The target is a bacterial protein containing a DUF6504 domain, and the sequence used here may cover only that domain. The binding site is a face of beta strands, edged by loops and by both ends of the chain.

Target sequence: MTFETIDEPIEVITYFDKKQMKPIRFRWRDRAYRVAAINGIWYDIKGRNREYHFHVATRESGSFELIYDSGDFVWKLGRVCLDD

The binder is an antibody Fv with a heavy chain (HC) and a light chain (LC).

Starting design: VH: DVQLQESGPSLVKPSQTLSLTCSVTGDSITYGYWSWIRKFPGNRLEYMGYVSSSGNAYYNPSLKSRISITRDTSKNQYYLDLNSVTTEDTATYYCANVFQFYWGQGTLVTVSA VL: DIVLTQSPATLSVTPGNSVSLSCRASQSVSKPLHWYQQKSHESPRLLIKYADQLESGIPSRFRGRGRGTRFRLSINSVETEDFGMYFCQQLYDFPLTFGGGTKLEIK

Predicted structure:
């Protein structure tokens, strides 16, 4: 089983705590997912902006890469590892 | 603090099954990727596989169908079974959660007649 | 499988000098590339995560850089405790492979 590239926009409930940003829950293809652990945070430079990557495990199963584009203020789902 | 500890036999005969237990304290194995990794003589590291939050496992193709990784969340333990071992399987075995950067102390398993 | 090639295999250095270790991936691994130090009879010690993030408690003489397929670990003014094995590991795609290692030894 490997990570698969999805690259789709998603809706993310995000928590800000003293200038920290954390995804809490997201919706993908009409299913809701609850973040159970943040396994990693990193960023890439995209022009003059940053793309923030959140590697998360969810309570609903699987591992997800949630990507926040600081220039457009949107979230997308990058890669997933679905445990089927 | 999170601790991972390997346990099991240090000597296994060829053709037998190598069975190891990882006991985890300080964190729940319900979520995340709980892995087995081994280091061969000569310092080569091999990622063997993991068991995930769904209870499903993923195995390095290099181990083909010889490997099984399972878990028991009620005991907060996960397990390695490696079948049909040969002397080439002599290594130090680590349990690890590499996404959280947790490592056990490692246990040397020697495969010898 | 993503192959990580580390070079050189062995690096001999006099303490006080600086070194740079290479890790090259057979295909892009983006930023999830991590550096470990491992001394004899010890578990791997995380030095650098996500190519360039220094782990808490690791001396600032260690520095990582790179993304994609080319990564480097630099050690400024090597100290005697720095000798040992260095491994890179990618967490981009399964299996989560390791490089073959670089042995840092005293000259």
């Amino acid at each position: 089983m490997t990570f698969e590239t999805i690259d789709e926009p998603i809706e993310v409930i995000t928590y800000f705590d003293k200038k920290q940003m954390k995804p809490i829950r997201f919706r993908w293809r009409d299913r809701a997912y609850r973040v159970a652990a943040i396994n990693g945070i990193w960023y890439d430079i995209k022009g003059r902006n940053r793309e923030y990557h959140f590697h998360v495990a969810t309570r609903e199963s699987g591992s997800f890469e949630l990507i926040y584009d600081s220039g457009d203020f949107v979230w997308k789902l990058g890669r997933v590892c679905l445990d089927d | 603090d999170v601790q991972l500890q390997e346990s099991g036999p240090s000597l296994v005969k060829p053709s037998q099954t190598l069975s190891l237990t990882c006991s985890v304290t300080g964190d729940s194995i319900t979520y995340g990727y709980w892995s087995w990794i081994r280091k061969f003589p000569g310092n080569r590291l091999e990622y063997m596989g993991y068991v995930s939050s769904s209870g499903n496992a993923y195995y390095n193709p290099s181990l083909k169908s010889r490997i099984s990784i399972t878990r028991d969340t009620s005991k907060n333990q996960y397990y390695l079974d490696l079948n049909s071992v040969t002397t080439e399987d002599t290594a130090t075995y680590y349990c690890a959660n590499v996404f959280q950067f947790y490592w056990g102390q490692g246990t040397l398993v020697t495969v010898s007649a | 499988d993503i192959v990580l090639t580390q070079s050189p295999a062995t690096l001999s250095v006099t303490p006080g000098n600086s070194v740079s270790l290479s890790c090259r991936a057979s295909q892009s691994v983006s930023k999830p590339l991590h550096w470990y130090q491992q001394k004899s009879h010890e578990s791997p010690r995380l030095l650098i995560k996500y190519a360039d993030q220094l782990e808490s408690g690791i001396p600032s003489r260690f520095r990582g850089r790179g993304r994609g397929t080319r990564f480097r670990l630099s050690i400024n003014s090597v100290e005697t405790e720095d000798f040992g094995m260095y491994f890179c590991q990618q967490l981009y795609d399964f299996p989560l492979t390791f490089g073959g290692g670089t042995k840092l030894e005293i000259k």

Numbering runs sequentially along each chain rather than following an antibody scheme, and residues without HC or LC belong to the target. All structures and effects come from comparing computed models, and none is measured. Each round modifies the reference, the best design up to that point.

## Round 1: HC Tyr31Trp/Ser54His

HC Tyr31 in CDR-H1 lies against Ala36 and Arg59, and HC Ser54 in CDR-H2 touches Asp83. For binding to the target, the pair is predicted to be strongly beneficial, and it becomes the reference.

HC Trp31 extends onto Ala37, while HC His54 meets Ser61 and hydrogen-bonds to the Thr58 backbone. The pose shifts, bringing HC Tyr33 onto Asn39 and His55 at the cost of hydrogen bonds to Asp83 and Ile41. Broader ring coverage plausibly helps, though neither replacement can be credited alone.

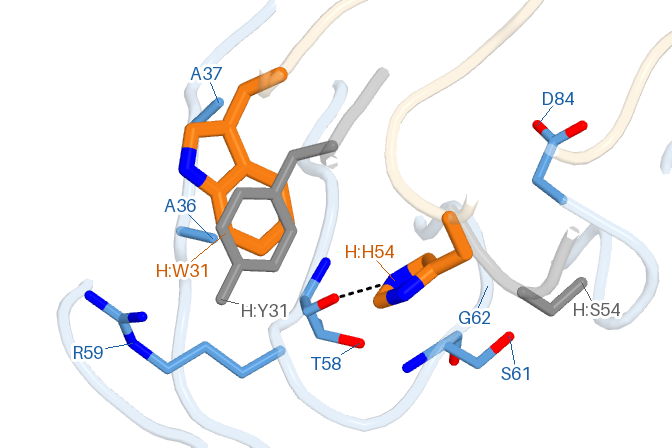
HC Tyr31Trp/Ser54His near Ala36, Ala37, Thr58, Arg59 and Ser61, with old side chains gray, new ones orange and target residues blue. Throughout, dashed lines are the polar contacts of just the one model drawn; the text goes by what most predictions agree on, which may be fewer bonds.

## Round 2: LC Leu91Ser/Asp93Asn

In CDR-L3, LC Leu91 has no lasting target contact and LC Asp93 rests on Thr2. Relative to the reference, the pair is likely beneficial for binding, and it is carried forward.

LC Asn93 hydrogen-bonds to Arg79, whereas LC Ser91 stays clear of the target. The new bond may explain the gain, but an indirect effect from LC Ser91 is also possible.

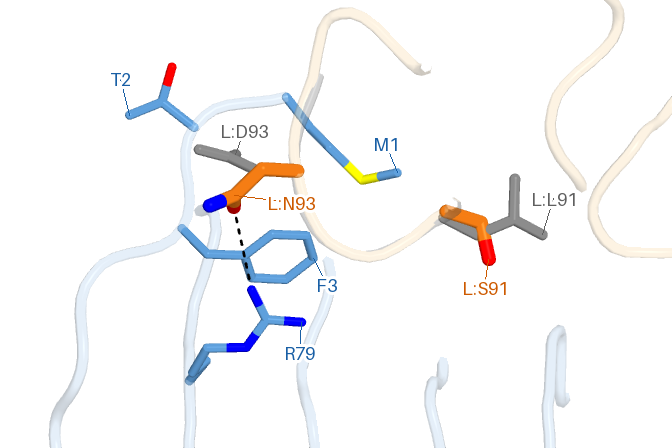
LC Leu91Ser/Asp93Asn with Met1, Thr2, Phe3 and Arg79.

## Round 3: HC His54Phe/Tyr58Arg

HC His54 touches Ser61. HC Tyr58, also in CDR-H2, lies against Met1, Asp83 and Asp84 and hydrogen-bonds to both aspartates' backbones. The predicted verdict is greatly reduced binding.

The pose moves and neither new residue holds a contact. Even with acidic residues available, arginine apparently fails to substitute for the ring, although HC Phe54 may share the blame.

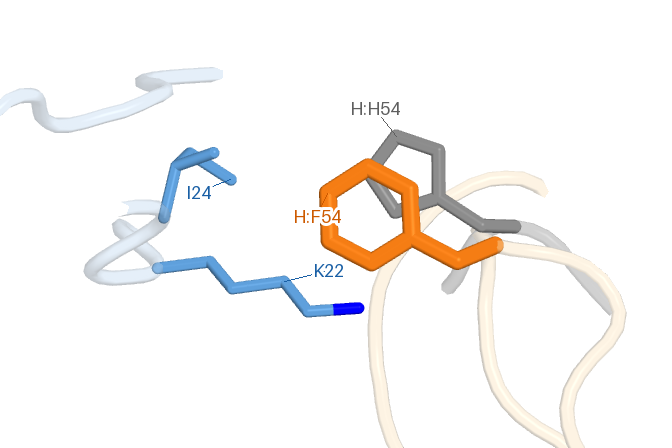
HC His54Phe, with the old binder laid onto the new pose, alongside Lys22 and Ile24.

## Round 4: HC His54Tyr/Phe99Val

HC His54 sits on Ser61, and HC Phe99 in CDR-H3 covers Asn39 and His55. The modelled outcome for target engagement is a large loss.

The variant has no reliable placement, so its contacts cannot explain the result. Crowding at HC 54 and lost coverage at HC 99 are both conceivable.

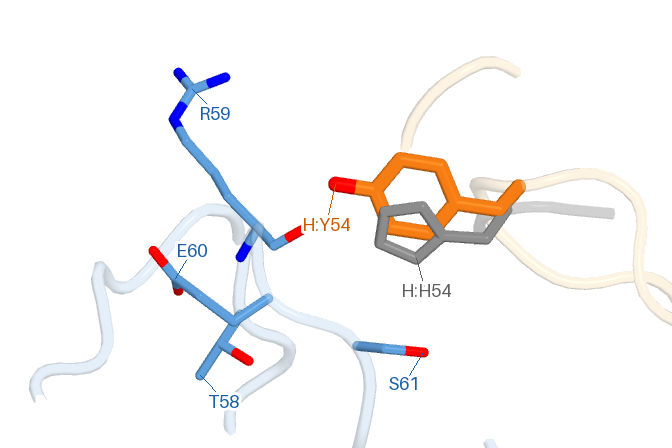
HC His54Tyr laid onto the earlier pose, beside Thr58, Arg59, Glu60 and Ser61.

## Round 5: HC Trp31Met and LC Phe94Tyr

HC Trp31 spans Ala36, Ala37 and Arg59, while LC Phe94 in CDR-L3 touches Met1. This variant is predicted to bind more weakly than the reference.

HC Met31 retains only Ala36, and HC Tyr33 loses His55. LC Tyr94 adds Phe3, but that seems too little to offset the lost tryptophan surface.

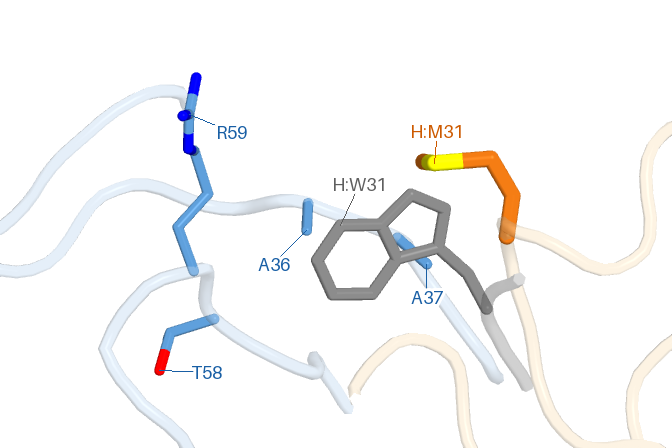
HC Trp31Met with Ala36, Ala37, Thr58 and Arg59.

## Round 6: HC Tyr50Phe/Tyr58Phe

In CDR-H2, HC Tyr50 hydrogen-bonds to Asp84, and HC Tyr58 combines packing with bonds to the Asp83 and Asp84 backbones. The bottom line is essentially unaffected predicted binding, so the reference stays.

HC Phe50 meets Met1, and HC Phe58 keeps its predecessor's packing. Asp84 loses HC Tyr33 but gains hydrogen bonds from HC Ser52, HC His54 and HC Asn56, which may make both hydroxyls dispensable.

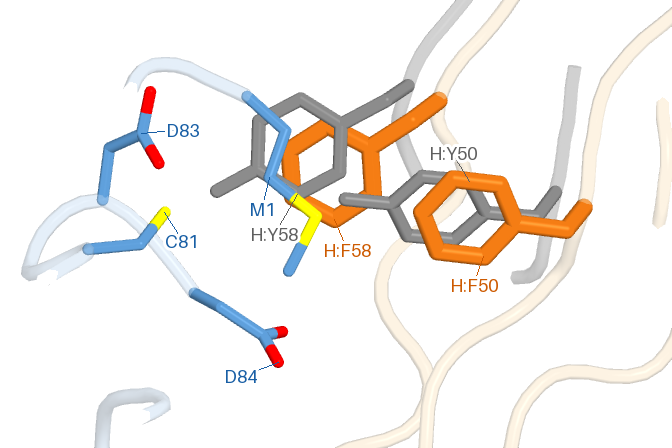
HC Tyr50Phe/Tyr58Phe with Met1, Asp83 and Asp84.

## Round 7: HC Tyr33Arg and LC Lys31Arg

HC Tyr33 in CDR-H1 contacts Asn39, His55 and Asp84, hydrogen-bonding to the latter two and to Ser63. LC Lys31 in CDR-L1 lies on Trp42. For binding, the pair is predicted to be strongly detrimental.

HC Arg33 keeps the Ser63 bond and forms a salt bridge with Asp84, but leaves Asn39 and His55. LC Arg31 adds Asp44. Charge pairing seems a poor exchange for the ring's fit.

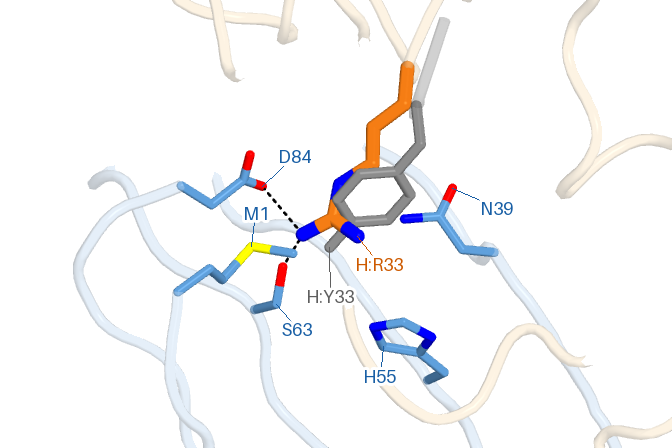
HC Tyr33Arg with Asn39, His55, Ser63 and Asp84.

## Round 8: LC Phe94Leu

LC Phe94 rests against Met1. Relative to the reference, leucine is likely very detrimental to binding.

LC Leu94 touches Phe3 instead, and HC Tyr33 loses Asn39 and His55. This single replacement suggests that the phenylalanine helps seat the whole Fv.

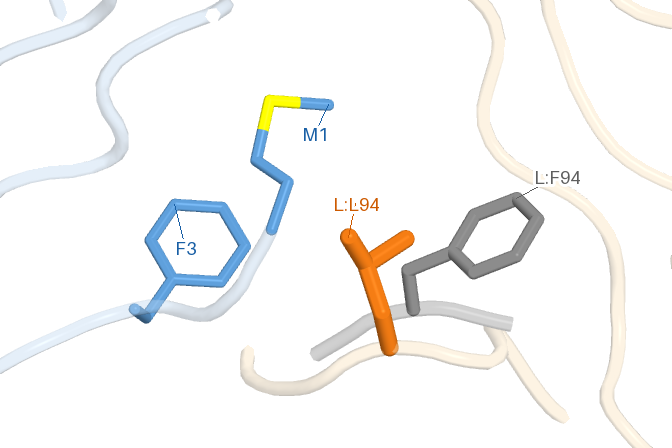
LC Phe94Leu beside Met1 and Phe3.

## Round 9: HC Tyr50His

HC Tyr50 hydrogen-bonds to Asp84. The predicted verdict on histidine is improved binding, making this the new reference.

HC His50 gives up that bond and lies against Met1. A compact polar ring may suit this spot near both chain ends. Phenylalanine also reached Met1, without a gain in its paired round, so that contact alone is an incomplete explanation.

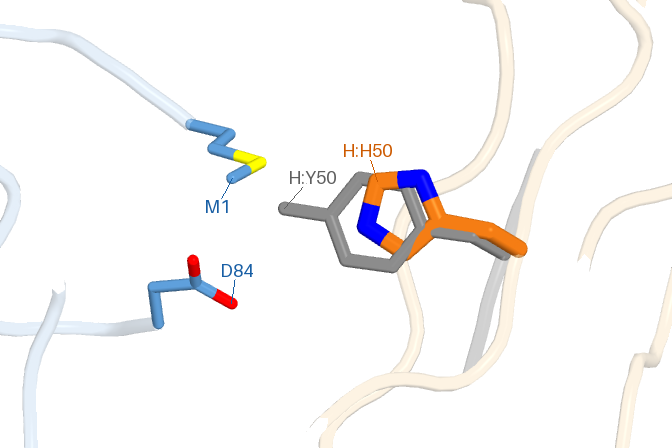
HC Tyr50His with Met1 and Asp84.

## Round 10: HC Tyr33Thr/Asn56Leu

HC Tyr33 now touches Met1 as well as Asn39, His55, Ser63 and Asp84. HC Asn56 in CDR-H2 rests on Asp84 and bonds to its backbone. The modelled outcome is a large loss of engagement.

In a shifted pose, HC Thr33 bonds to Asn39 and HC Leu56 meets Ser61, while HC His50 and HC His54 lose their partners. Removing two links to Asp84 together may unseat the heavy chain.

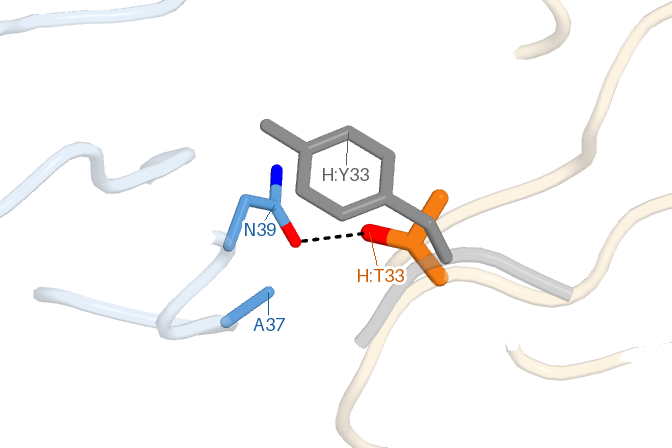
HC Tyr33Thr, with the old binder laid onto the new pose, near Ala37 and Asn39.

## Round 11: HC Tyr33Val

HC Tyr33 links Met1 and Asp84 with strand residues Asn39, His55 and Ser63. With valine there, the binder is predicted to bind more weakly than the reference.

HC Val33 only grazes Asn39. This isolates the tyrosine's contribution, which probably depends on its reach, ring and hydroxyl.

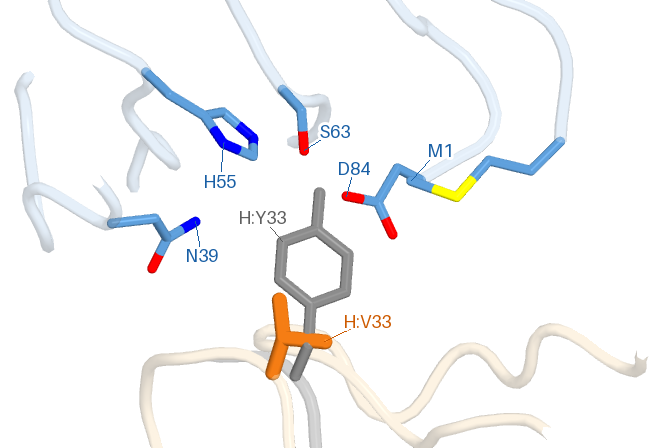
HC Tyr33Val with Met1, Asn39, His55, Ser63 and Asp84.

## Round 12: LC Tyr50Ile

LC Tyr50 in CDR-L2 lies against Trp42. The bottom line on isoleucine is poorer predicted binding.

LC Ile50 keeps Trp42 and adds Gly40, but HC Trp31 loses Ala37 and HC Tyr33 trades Met1 and Asn39 for other partners. The branched side chain may seat the Fv less favorably than a flat ring.

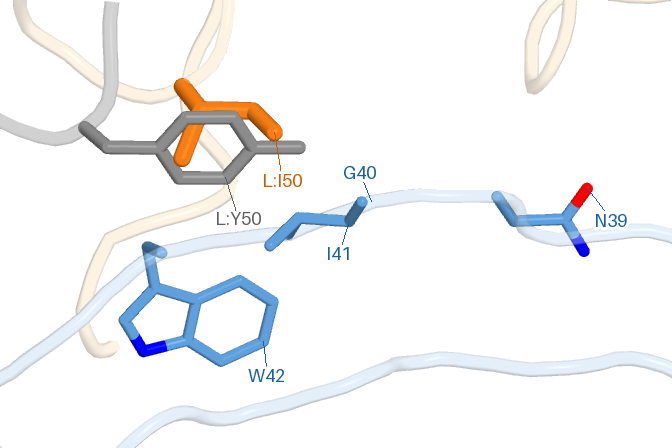
LC Tyr50Ile with Asn39, Gly40, Ile41 and Trp42.

## Round 13: HC Phe99Ile and LC Pro32Phe

HC Phe99 covers Asn39 and His55, and LC Pro32 in CDR-L1 touches Trp42. For binding, the pair is predicted to be detrimental.

HC Ile99 only brushes those two partners, while LC Phe32 retains Trp42. HC Tyr33 also loses its His55 bond. Thinner central packing probably outweighs a new salt bridge from LC Lys31 to Asp44.

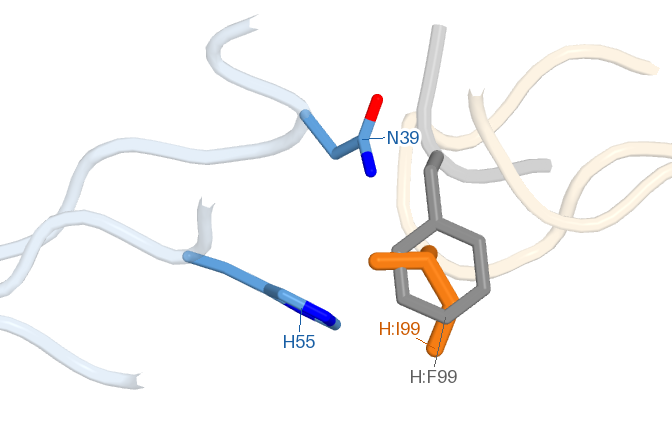
HC Phe99Ile beside Asn39 and His55.

## Round 14: HC Ser53Tyr

HC Ser53 in CDR-H2 makes glancing contact with Ala57. Relative to the reference, tyrosine is likely very detrimental to binding.

HC Tyr53 lies on Ala57 and Thr58 and bonds to the Thr58 backbone, yet HC Tyr33 loses His55. The added bulk may prop the heavy chain away from a more valuable contact.

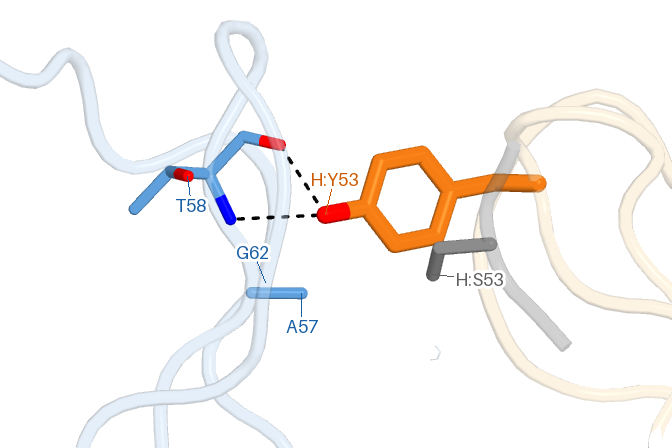
HC Ser53Tyr with Ala57, Thr58 and Gly62.

## Round 15: HC Tyr33Asp and LC Pro32Gly

HC Tyr33 holds its network around His55 and Asp84, and LC Pro32 rests on Trp42. The predicted verdict is greatly reduced binding.

No dependable pose emerges, leaving the cause uncertain. Aspartate would remove the ring and put negative charge near Asp84, while glycine could loosen CDR-L1.

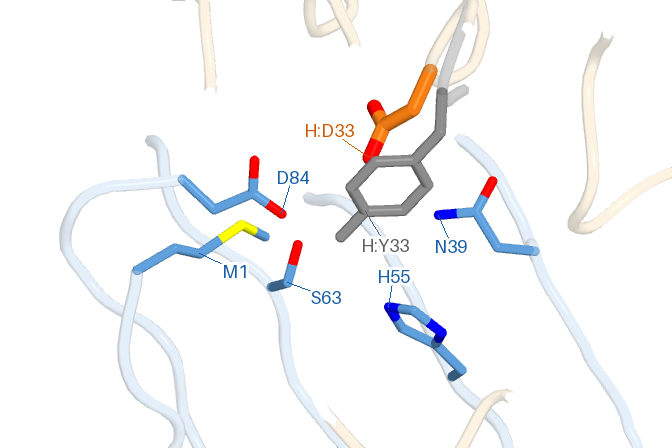
HC Tyr33Asp laid onto the earlier pose, with Asn39, His55, Ser63 and Asp84.

## Round 16: HC Tyr33Ser/Ser52Ala

HC Tyr33, alongside its other contacts, hydrogen-bonds to Asp84, as does HC Ser52 in CDR-H2. The modelled outcome is a large loss of engagement.

HC Ser33 scarcely reaches Asn39, HC Ala52 has no stable partner, and HC Trp31, HC His50 and HC His54 all shed contacts. A hydroxyl on so short a side chain apparently cannot stand in for tyrosine's.

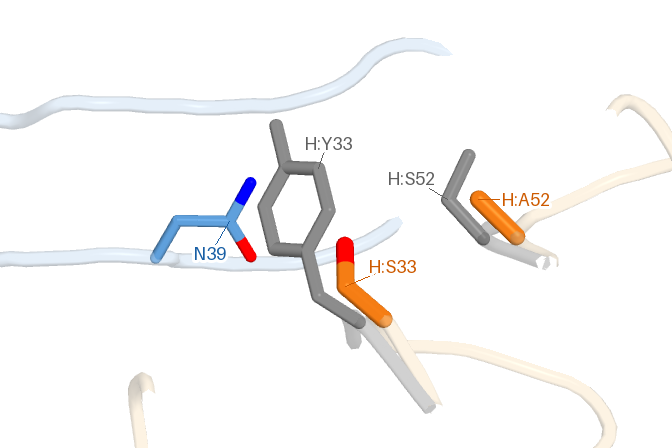
HC Tyr33Ser/Ser52Ala, with the old binder laid onto the new pose, near Asn39.

## Round 17: HC Gly32Asn and LC Asn93Glu

HC Gly32 in CDR-H1 grazes Asn39, and LC Asn93 bonds to Arg79. This variant is predicted to bind more weakly than the reference.

LC Glu93 forms no lasting contact despite its charge complementing Arg79. HC Asn32 only skims Ile38 and Asn39, while HC Trp31 loses Ala37 and Arg59. Both a disturbed loop and the missing bond could contribute.

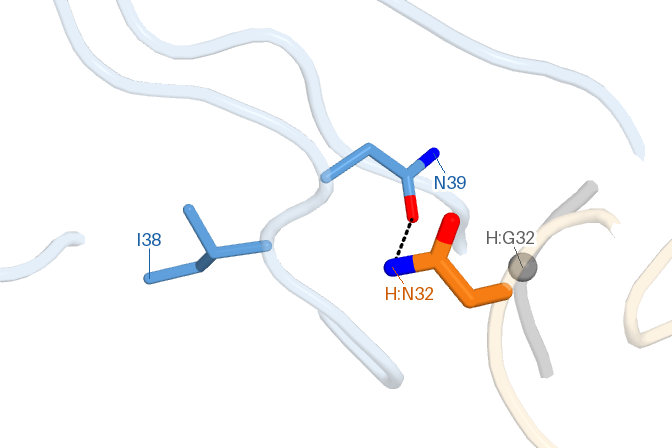
HC Gly32Asn beside Ile38 and Asn39.

## Round 18: LC Pro32Ala/Tyr50Trp

LC Pro32 and LC Tyr50 both lie against Trp42. The bottom line is much poorer predicted binding.

LC Ala32 loses contact, while LC Trp50 spreads over Gly40, Trp42 and His55. HC Trp31 loses Ala37, and HC Tyr33 loses Met1 and Asn39. As with isoleucine, extra contact at LC 50 seems to come at the heavy chain's expense.

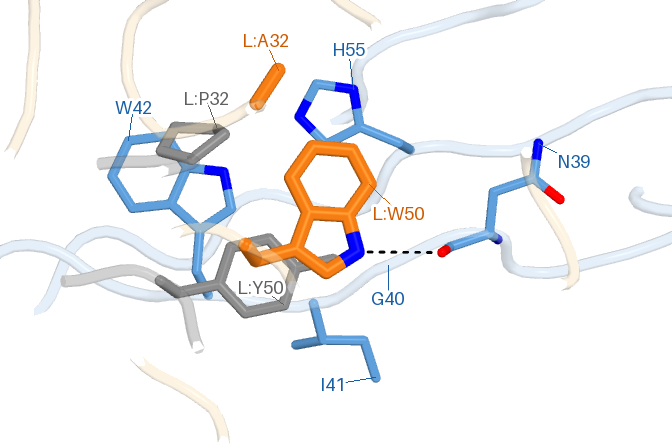
LC Pro32Ala/Tyr50Trp with Gly40, Trp42 and His55.

## The resulting design

The best design is that of round 9, carrying HC Tyr31Trp/Tyr50His/Ser54His and LC Leu91Ser/Asp93Asn. Its interface is modelled with confidence, and its predicted binding is far better than the starting design's.

Final sequence: VH: DVQLQESGPSLVKPSQTLSLTCSVTGDSITWGYWSWIRKFPGNRLEYMGHVSSHGNAYYNPSLKSRISITRDTSKNQYYLDLNSVTTEDTATYYCANVFQFYWGQGTLVTVSA VL: DIVLTQSPATLSVTPGNSVSLSCRASQSVSKPLHWYQQKSHESPRLLIKYADQLESGIPSRFRGRGRGTRFRLSINSVETEDFGMYFCQQSYNFPLTFGGGTKLEIK

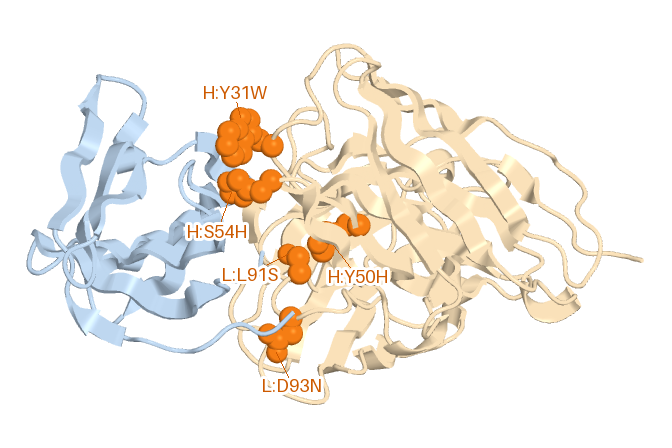
The whole final complex, with the target pale blue, the binder pale orange and side chains that differ from the start as orange spheres.

## What the target wants

The predictions favor well-placed rings across the strand face. HC Tyr33 is central, joining Asn39, His55 and Ser63 to the chain ends, and every variant replacing it fares worse. LC Phe94 and HC His50 by Met1, and LC Tyr50 on Trp42, also have support from single replacements.

Paired replacements point, less decisively, to tryptophan at HC 31 over Ala36, Ala37 and Arg59, phenylalanine at HC 99, histidine at HC 54, a ring at HC 58 and proline at LC 32. Neutral hydrogen-bonding side chains appear to suit the edges: HC Ser52 and HC Asn56 at Asp84, and LC Asn93 at Arg79. LC Arg67 pairs with Asp44 in both the starting and final models, but its contribution is untested.

The models discourage bulk at HC 53, swapping interface rings for smaller or aliphatic side chains, and adding charges merely because an opposite charge is nearby. New contacts tend not to pay when they pull HC Tyr33 away from Asn39 or His55.